Scientist: The target is bacterial dTDP-4-dehydrorhamnose 3,5-epimerase: MNVHVTPLEGVVLVAPKVFGDARGFFLETFQAQRYKETGIHAPFVQDNHSRSARGVLRGLHYQIERPQGKLVMVTKGAVFDVTVDIRRNSPTFGQWFGAELNDENHHQLYVPPGFAHGFCVLSDQADFIYKCTEYYTPELERSIIWNDPDIAIVWPLKAPSLSARDAQAPRLKDVPPADLF

The starting design is a 94-residue minibinder: MKKEEKIKVLEEMLEIAEEYKKYDKDAYLQGFSLGLFVLRIKGRPILLVNFKDRRAYSDKDNEFYEKGKKIAEKYDLELVDMEQFIKDKEEELS

Here is the predicted structure of the unmutated complex.
Amino acid sequence: MNVHVTPLEGVVLVAPKVFGDARGFFLETFQAQRYKETGIHAPFVQDNHSRSARGVLRGLHYQIERPQGKLVMVTKGAVFDVTVDIRRNSPTFGQWFGAELNDENHHQLYVPPGFAHGFCVLSDQADFIYKCTEYYTPELERSIIWNDPDIAIVWPLKAPSLSARDAQAPRLKDVPPADLF
Amino acid sequence: MKKEEKIKVLEEMLEIAEEYKKYDKDAYLQGFSLGLFVLRIKGRPILLVNFKDRRAYSDKDNEFYEKGKKIAEKYDLELVDMEQFIKDKEEELS
């Protein structure tokens, strides 16, 4: 298992060891003892699965009051996965990191509490799975607009397919400070 | 650089990744604030593009160098040899 730090403190890329041959592959997608050594703080209390079509973009999302850490991965297809630092006193506030997660590299991204998260689908279909350190609480979920010109994420998509909520989310500068970290 | 041009560059980098995945399956894109994108194969960076500086970086020993050169020419990016860039940086610090 290889772990790579990113420019965003606490955000780490995990490259699990993959055992495979002509029949297929096996990997551990989480193992508490080994992952603790990488700085990924368990326990995870909720796992989620979504399936999305090419060009779908979901995000940027976070949860206030009971913020989530997330370990995200793709079991089918490929996404470009983005994490944004929204901790107001962070030296990297408003900066982002993006990585392709796919069913060939098996990479995972750990998104600590205090970050907003999103992804866009690069394949015809993507199965996106993530483990959360805190229960999803819909009334506490907040969004930041995916194309915020100050964050300046360059998504490898021209015209993403978005929910109405994601398309209407505020810019980071317009989020009340009480809704940031 | 215009947003549409940046996206076209990324699409071409992803096409390189898709071509290589047919042989080795270990190719992927990373992106960073400040406008840097990195295409990696087997964890090795093979093509970097910095949209803020309008530069592309690759090694001449890289089997994908000619593909990176074509992208740089098509989108008017300065192609920088990574070995030469390191050498020039050392001269600036001396």
């Amino acid at each position: 298992m290889n772990v790579h730090v990113t420019p965003l403190e606490g955000v780490v890329l995990v490259a699990p060891k993959v055992f495979g041959d002509a029949r297929g592959f096996f990997l551990e997608t989480f193992q508490a003892q080994r992952y603790k050594e990488t700085g990924i703080h368990a326990p995870f209390v909720q796992d989620n699965h979504s399936r999305s079509a090419r060009g779908v973009l979901r995000g940027l999302h976070y949860q206030i009051e009971r913020p989530q850490g997330k370990l995200v991965m793709v079991t089918k297809g490929a996404v470009f996965d983005v994490t944004v630092d929204i901790r107001r006193n962070s030296p990297t506030f408003g900066q982002w990191f993006g990585a392709e997660l796919n069913d060939e590299n098996h990479h995972q991204l750990y998104v600590p509490p205090g970050f907003a998260h999103g992804f866009c689908v690069l394949s015809d279909q993507a199965d996106f799975i993530y483990k959360c350190t805190e229960y999803y609480t819909p009334e506490l979920e907040r969004s930041i607009i995916w194309n915020d010109p100050d964050i300046a994420i360059v998504w490898p998509l021209k015209a993403p397919s978005l929910s109405a909520r994601d398309a209407q989310a505020p810019r980071l500068k317009d989020v009340p400070p009480a809704d940031l970290f | 650089m215009k947003k549409e041009e940046k996206i076209k560059v990324l699409e071409e980098m992803l096409e390189i990744a898709e071509e290589y995945k047919k042989y080795d399956k270990d190719a992927y894109l990373q992106g960073f604030s400040l406008g840097l994108f990195v295409l990696r194969i087997k964890g090795r960076p093979i093509l970097l593009v910095n949209f803020k500086d309008r530069r592309a970086y690759s090694d001449k020993d890289n089997e994908f160098y000619e593909k990176g050169k074509k992208i740089a020419e098509k989108y008017d990016l300065e192609l920088v040899d990574m070995e030469q860039f390191i050498k020039d940086k050392e001269e600036e610090l001396s």

How does it sit on the target?

Colleague: Every structure and binding effect here is computed rather than measured. The binder's first strand runs along a target strand, with Leu29, Gly31 and the loop residue Ser33 making backbone hydrogen bonds to target Glu100, Gly98 and Trp96. Its first helix lies against target Val154 and Pro156, while Phe37, on its second strand, rests on target Phe80, Trp96 and Val154.

Scientist: Does p.Gln30Tyr with p.Gly31Leu, in the first strand, favour or disfavour binding?

Colleague: The pair strongly disfavours predicted binding. Tyr30 meets target Phe97, and Leu31 keeps the backbone bond while reaching target Phe80 and Trp96. But the binder shifts, and its helix loses contacts with target Leu122, Leu157 and Lys158. Extra bulk on the strand may displace the helix.

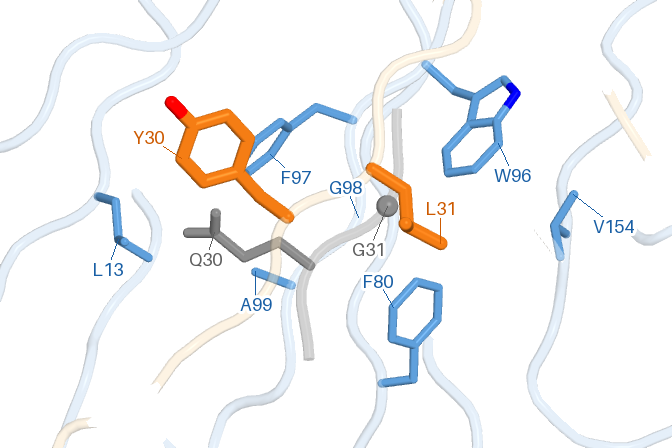
Mutations p.Gln30Tyr and p.Gly31Leu near target Phe80, Trp96 and Phe97, with old side chains gray, new ones orange and target residues blue. Dashes in these pictures mark polar contacts in a single prediction; the description keeps to bonds found in a majority of the models.

Scientist: If we swap in p.Leu10Ala and p.Leu14Gln, in the first helix, does the binder hold on differently?

Colleague: Yes, it is predicted to hold on better, and this becomes the baseline. Ala10 keeps target Val154 but gives up Pro156. Gln14 leaves target Leu122, stays on Pro156 and hydrogen-bonds to the Val154 backbone. The binder resettles, with Lys3 bonding to the backbone of target Pro149. The smaller residue may make room for the glutamine's bond, though neither mutation can be credited alone.

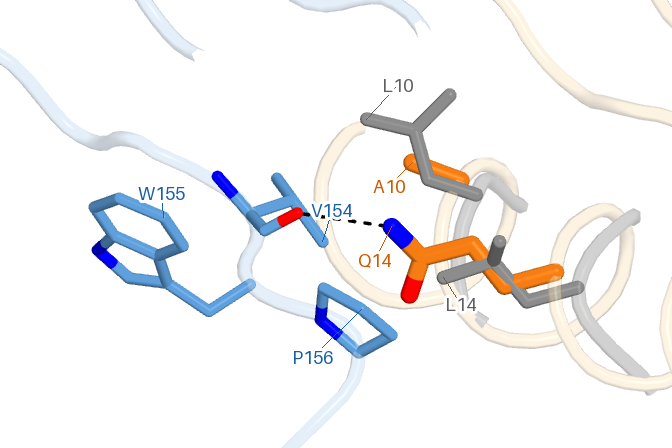
Mutations p.Leu10Ala and p.Leu14Gln near target Val154 and Pro156, with the old binder laid onto the new pose.

Scientist: Can a variant with p.Lys25Val and p.Ala27Lys out-bind that baseline?

Colleague: No, it falls far short in the prediction. In the baseline, the loop residue Lys25 leans on target Glu104, and Ala27, in the first strand, grazes target Glu100. The variant cannot be placed reliably, so its contacts offer no explanation.

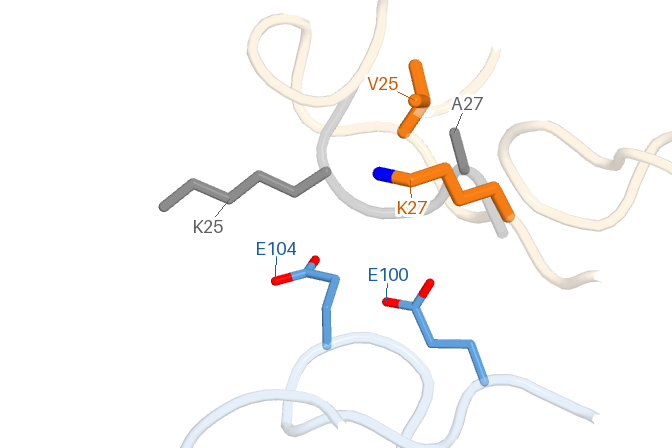
Mutations p.Lys25Val and p.Ala27Lys near target Glu100 and Glu104, with the variant laid onto the earlier pose.

Scientist: Is p.Ser33Leu with p.Leu34Val, in the loop after the first strand, predicted to be an improvement?

Colleague: No, a large step backward. Ser33 bonds to the backbone of target Trp96 and Leu34 touches target Ala152, whereas the variant has no dependable pose. Losing the serine hydroxyl may loosen this end of the strand pairing, although the valine could also contribute.

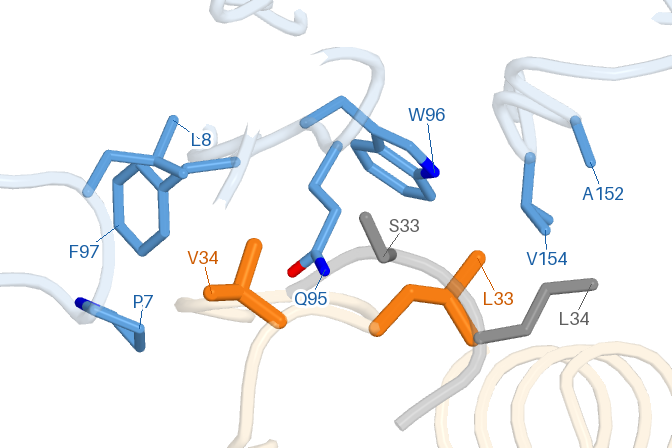
Mutations p.Ser33Leu and p.Leu34Val near target Gln95, Trp96 and Ala152.

Scientist: Could p.Gln14Tyr and p.Lys21Thr, in the first helix, weaken the interaction?

Colleague: Unlikely; it is predicted to stay similar, and the baseline stands. Tyr14 retains the bond to target Val154 and the contact with Pro156, and spreads onto target Phe80 and Trp155. Thr21 loses the lysine's salt bridge to target Glu100. A gain and a loss may cancel, or both may matter little.

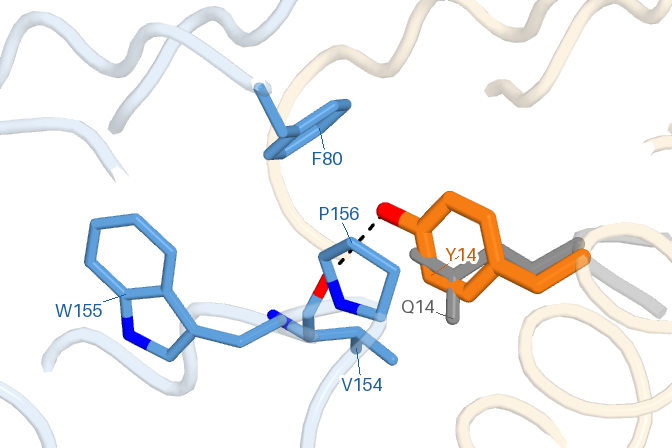
Mutation p.Gln14Tyr near target Phe80, Val154, Trp155 and Pro156.

Scientist: Comment on whether p.Glu11Gln with p.Phe37Ser favours or disfavours binding.

Colleague: It heavily disfavours modelled binding. In the helix, Gln11 trades a salt bridge with target Lys158 for packing along Pro156 to Lys158. Ser37 only brushes target Val154, where the phenylalanine covered both it and Trp96, and the bonds from binder Lys3 and Gln14 disappear. Serine is probably too small and polar for that hydrophobic patch, but the lost charge may count too.

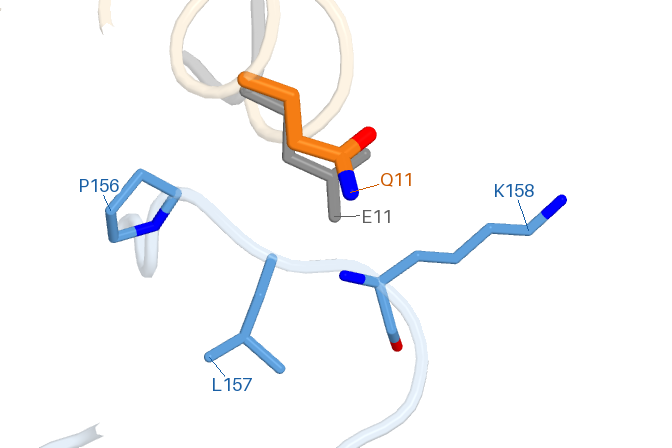
Mutation p.Glu11Gln near target Pro156, Leu157 and Lys158, with the old binder laid onto the new pose.

Scientist: With p.Ala10Leu and p.Asp26Val swapped in, does the hold change?

Colleague: Yes, the binder is predicted to lose much of its hold. Leu10 sits on target Pro156 instead of Val154, and binder Gln14 loses its contacts with both. In the loop, Val26 settles against target Asn105, which the aspartate only skimmed. The restored leucine may crowd the glutamine out, though the valine's share is unknown.

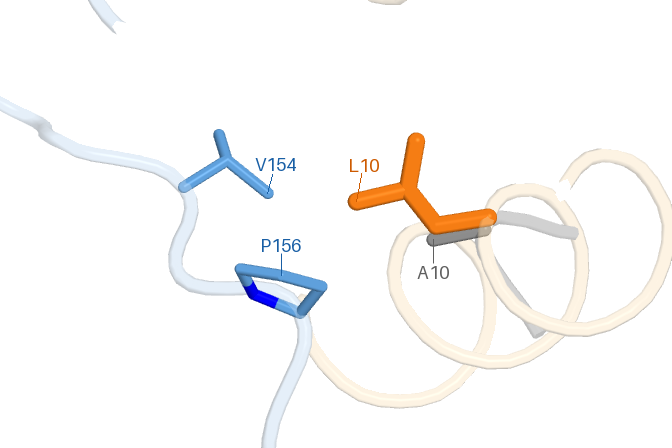
Mutation p.Ala10Leu near target Val154 and Pro156, with the old binder laid onto the new pose.

Scientist: Can p.Phe32His with p.Leu34Pro out-bind the baseline?

Colleague: No, the prediction is a tie, so neither is kept. In the first strand, His32 stays on target Pro7 and exchanges Leu8 and Gln95 for Phe97. In the loop, Pro34 lets go of target Ala152. The binder shifts, losing the Lys3 and Gln14 bonds while Glu11 gains one to the backbone of target Lys158. New contacts may offset the losses.

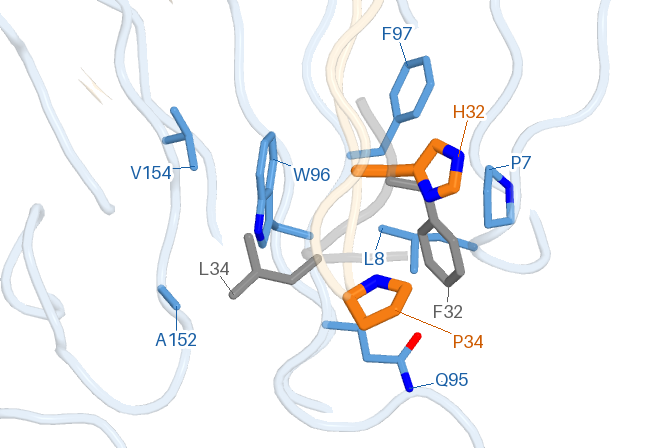
Mutations p.Phe32His and p.Leu34Pro near target Pro7, Leu8, Phe97 and Ala152.

Scientist: Are p.Ala27Tyr and p.Gly31Trp, in the first strand, expected to improve on the baseline?

Colleague: No, they are a major setback. Ala27 hardly meets target Glu100, while Gly31 pairs with target Gly98; the variant finds no convincing placement. As with the earlier leucine, a large side chain at binder position 31 may not fit, though both came with a second mutation.

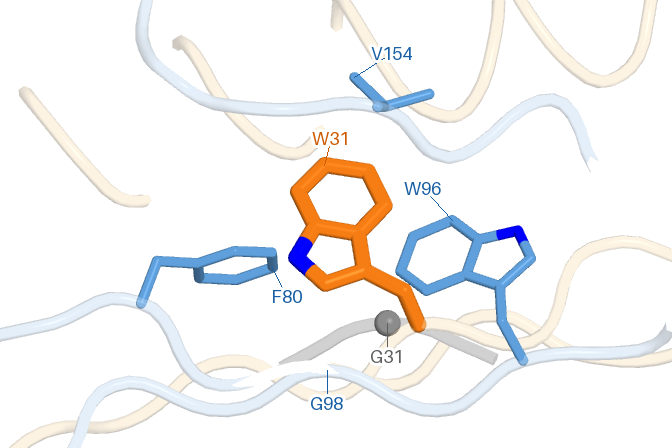
Mutation p.Gly31Trp near target Phe80, Trp96 and Gly98.

Scientist: Could p.Ala10Glu with p.Leu29Lys weaken the interaction?

Colleague: Yes, it is predicted to weaken it greatly. Ala10 rests on target Val154 and Leu29 pairs with the backbone of target Glu100, but no trustworthy pose emerges for the variant. Burying charges near hydrophobic surface is one plausible cost.

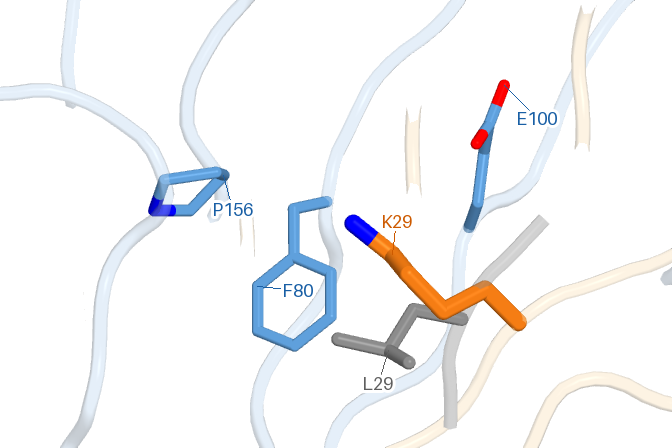
Mutation p.Leu29Lys near target Phe80, Glu100 and Pro156.

Scientist: Do p.Lys25Leu and p.Phe37Leu favour or disfavour binding?

Colleague: They sharply disfavour computed binding. Leu25 loses the lysine's contact with target Glu104, and Leu37 loses the ring's contacts with target Trp96 and Val154. The binder moves, and its Lys3 and Gln14 bonds break. Hydrophobicity alone may not suffice at position 37, though this step also removes Lys25.

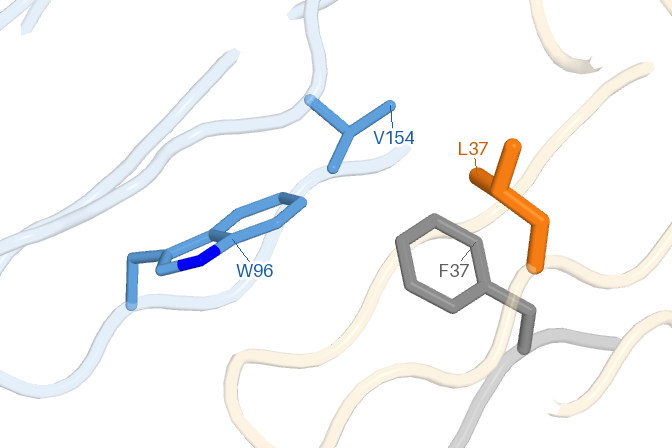
Mutation p.Phe37Leu near target Trp96 and Val154.

Scientist: If we swap in p.Asp26Asn and p.Ala27Leu, where the loop enters the first strand, is the hold any different?

Colleague: Yes, the predicted hold is better, and both join the baseline. The contacts don't explain it: Asn26 has no lasting partner, where the aspartate skimmed target Glu104 and Asn105, and Leu27 grazes target Glu100 just as the alanine did. Removing a negative charge near those glutamates might help.

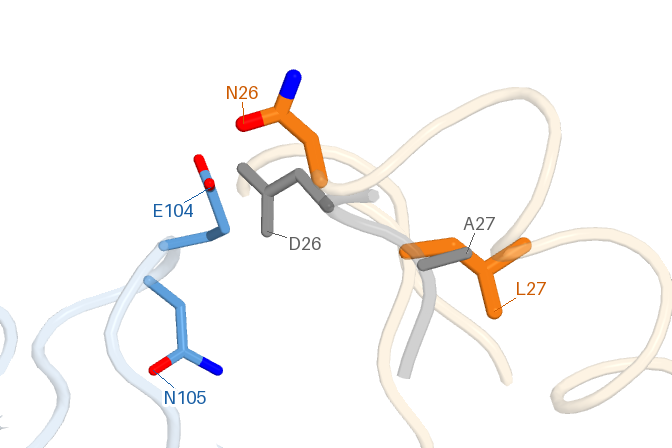
Mutations p.Asp26Asn and p.Ala27Leu near target Glu104 and Asn105.

Scientist: Can p.Leu29Ile with p.Gln30Ile out-bind this baseline?

Colleague: No, it is predicted to fall well short. Ile29 reaches target Phe80 but loses the backbone bond to Glu100. Ile30 keeps target Phe97 but drops Ala99, and binder Ile7 comes off target Val154. Isoleucine generally suits strands, yet these branched side chains may disturb this particular pairing.

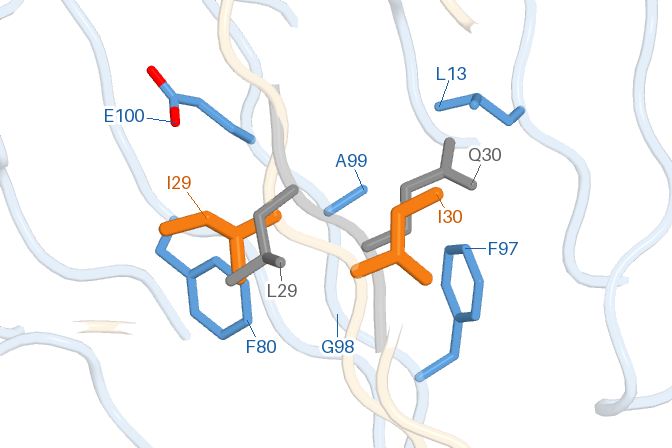
Mutations p.Leu29Ile and p.Gln30Ile near target Phe80, Phe97, Ala99 and Glu100.

Scientist: Is p.Ala17Tyr in the first helix, with p.Lys89Leu in the third, predicted to be an improvement?

Colleague: No, a long step backward. Neither position had a stable target contact, and Leu89 still has none. Tyr17 hydrogen-bonds to target Glu100 and touches Leu122, but the helix's contacts rearrange: Ile7 leaves target Val154, Gln14 bonds to target Lys158 instead of Val154, and Lys6 replaces Lys3 at target Pro149. The ring may push the helix off a better seat, or Leu89 may affect the fold.

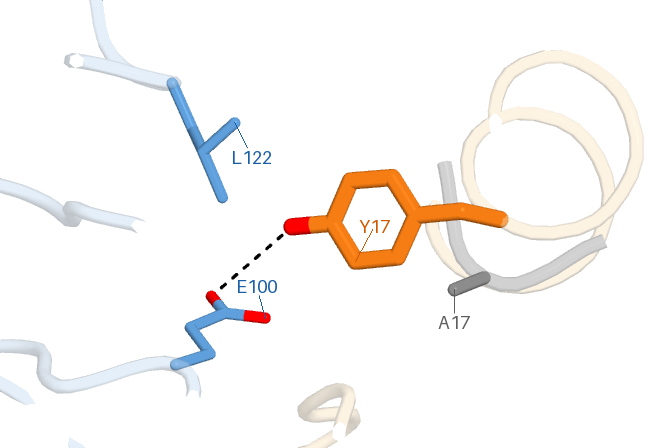
Mutation p.Ala17Tyr near target Glu100 and Leu122.

Scientist: Could p.Ile7Lys and p.Ala10Lys weaken the interaction?

Colleague: Yes, severely, according to the prediction. Both original helix residues lie against target Val154, and with the lysines the binder's position is uncertain. A valine offers nothing to compensate a buried charge, which could also explain the result with glutamate at binder position 10.

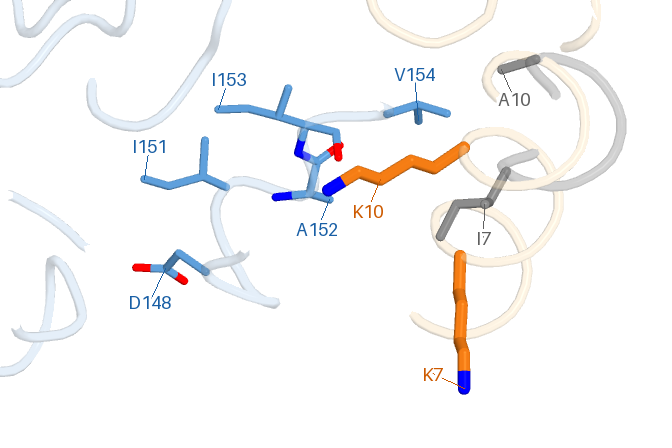
Mutations p.Ile7Lys and p.Ala10Lys near target Asp148, Ala152 and Val154, with the variant laid onto the earlier pose.

Scientist: Does p.Leu29Phe with p.Ser33Val favour or disfavour binding?

Colleague: It strongly disfavours predicted binding. Leu29 and Ser33 bond to target Glu100 and Trp96 at opposite ends of the pairing, and the variant yields no reliable arrangement. The larger ring, the missing hydroxyl or both could be responsible.

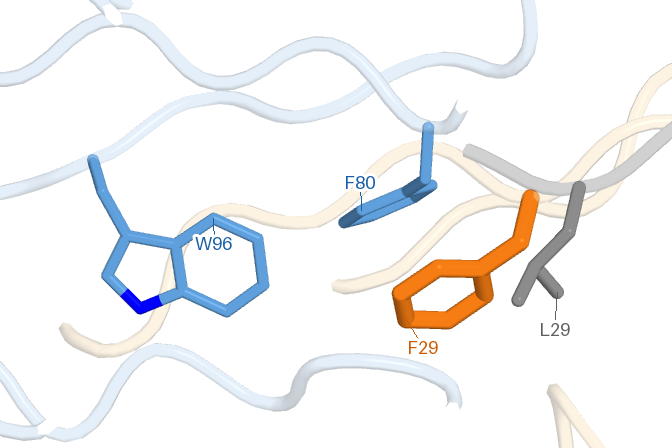
Mutation p.Leu29Phe near target Phe80 and Trp96.

Scientist: Which design comes out best overall?

Colleague: The one carrying p.Leu10Ala, p.Leu14Gln, p.Asp26Asn and p.Ala27Leu. It is predicted to be far better than the start, with a confidently modelled interface. Its sequence is: MKKEEKIKVAEEMQEIAEEYKKYDKNLYLQGFSLGLFVLRIKGRPILLVNFKDRRAYSDKDNEFYEKGKKIAEKYDLELVDMEQFIKDKEEELS

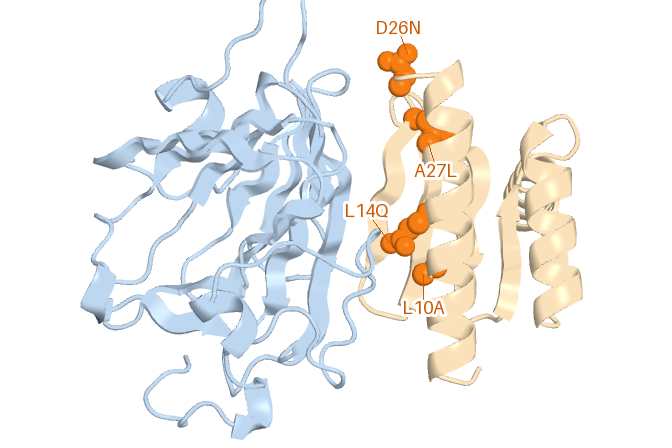
The whole final complex, with the target pale blue, the binder pale orange and side chains that differ from the start as orange spheres.

Scientist: What does this target want from a binder?

Colleague: Since the mutations come in pairs, single-position preferences are inferences. The predictions favour backbone pairing along target Trp96 to Glu100, with binder leucine at 29, glutamine at 30, glycine at 31 and serine at 33. Around target Val154, they favour a nonpolar Ile7, a small Ala10 and an aromatic Phe37, plus a side chain at 14 that can hydrogen-bond to the target backbone, as glutamine and tyrosine do. Near target Glu100 and Glu104, they favour keeping binder Lys25, with neutral Asn26 and Leu27. Binder positions 21, 32 and 34 appear more tolerant.

They disfavour bulk at 31, charge at 7 or 10, smaller side chains at 37, and new contacts that come at the expense of the strand pairing.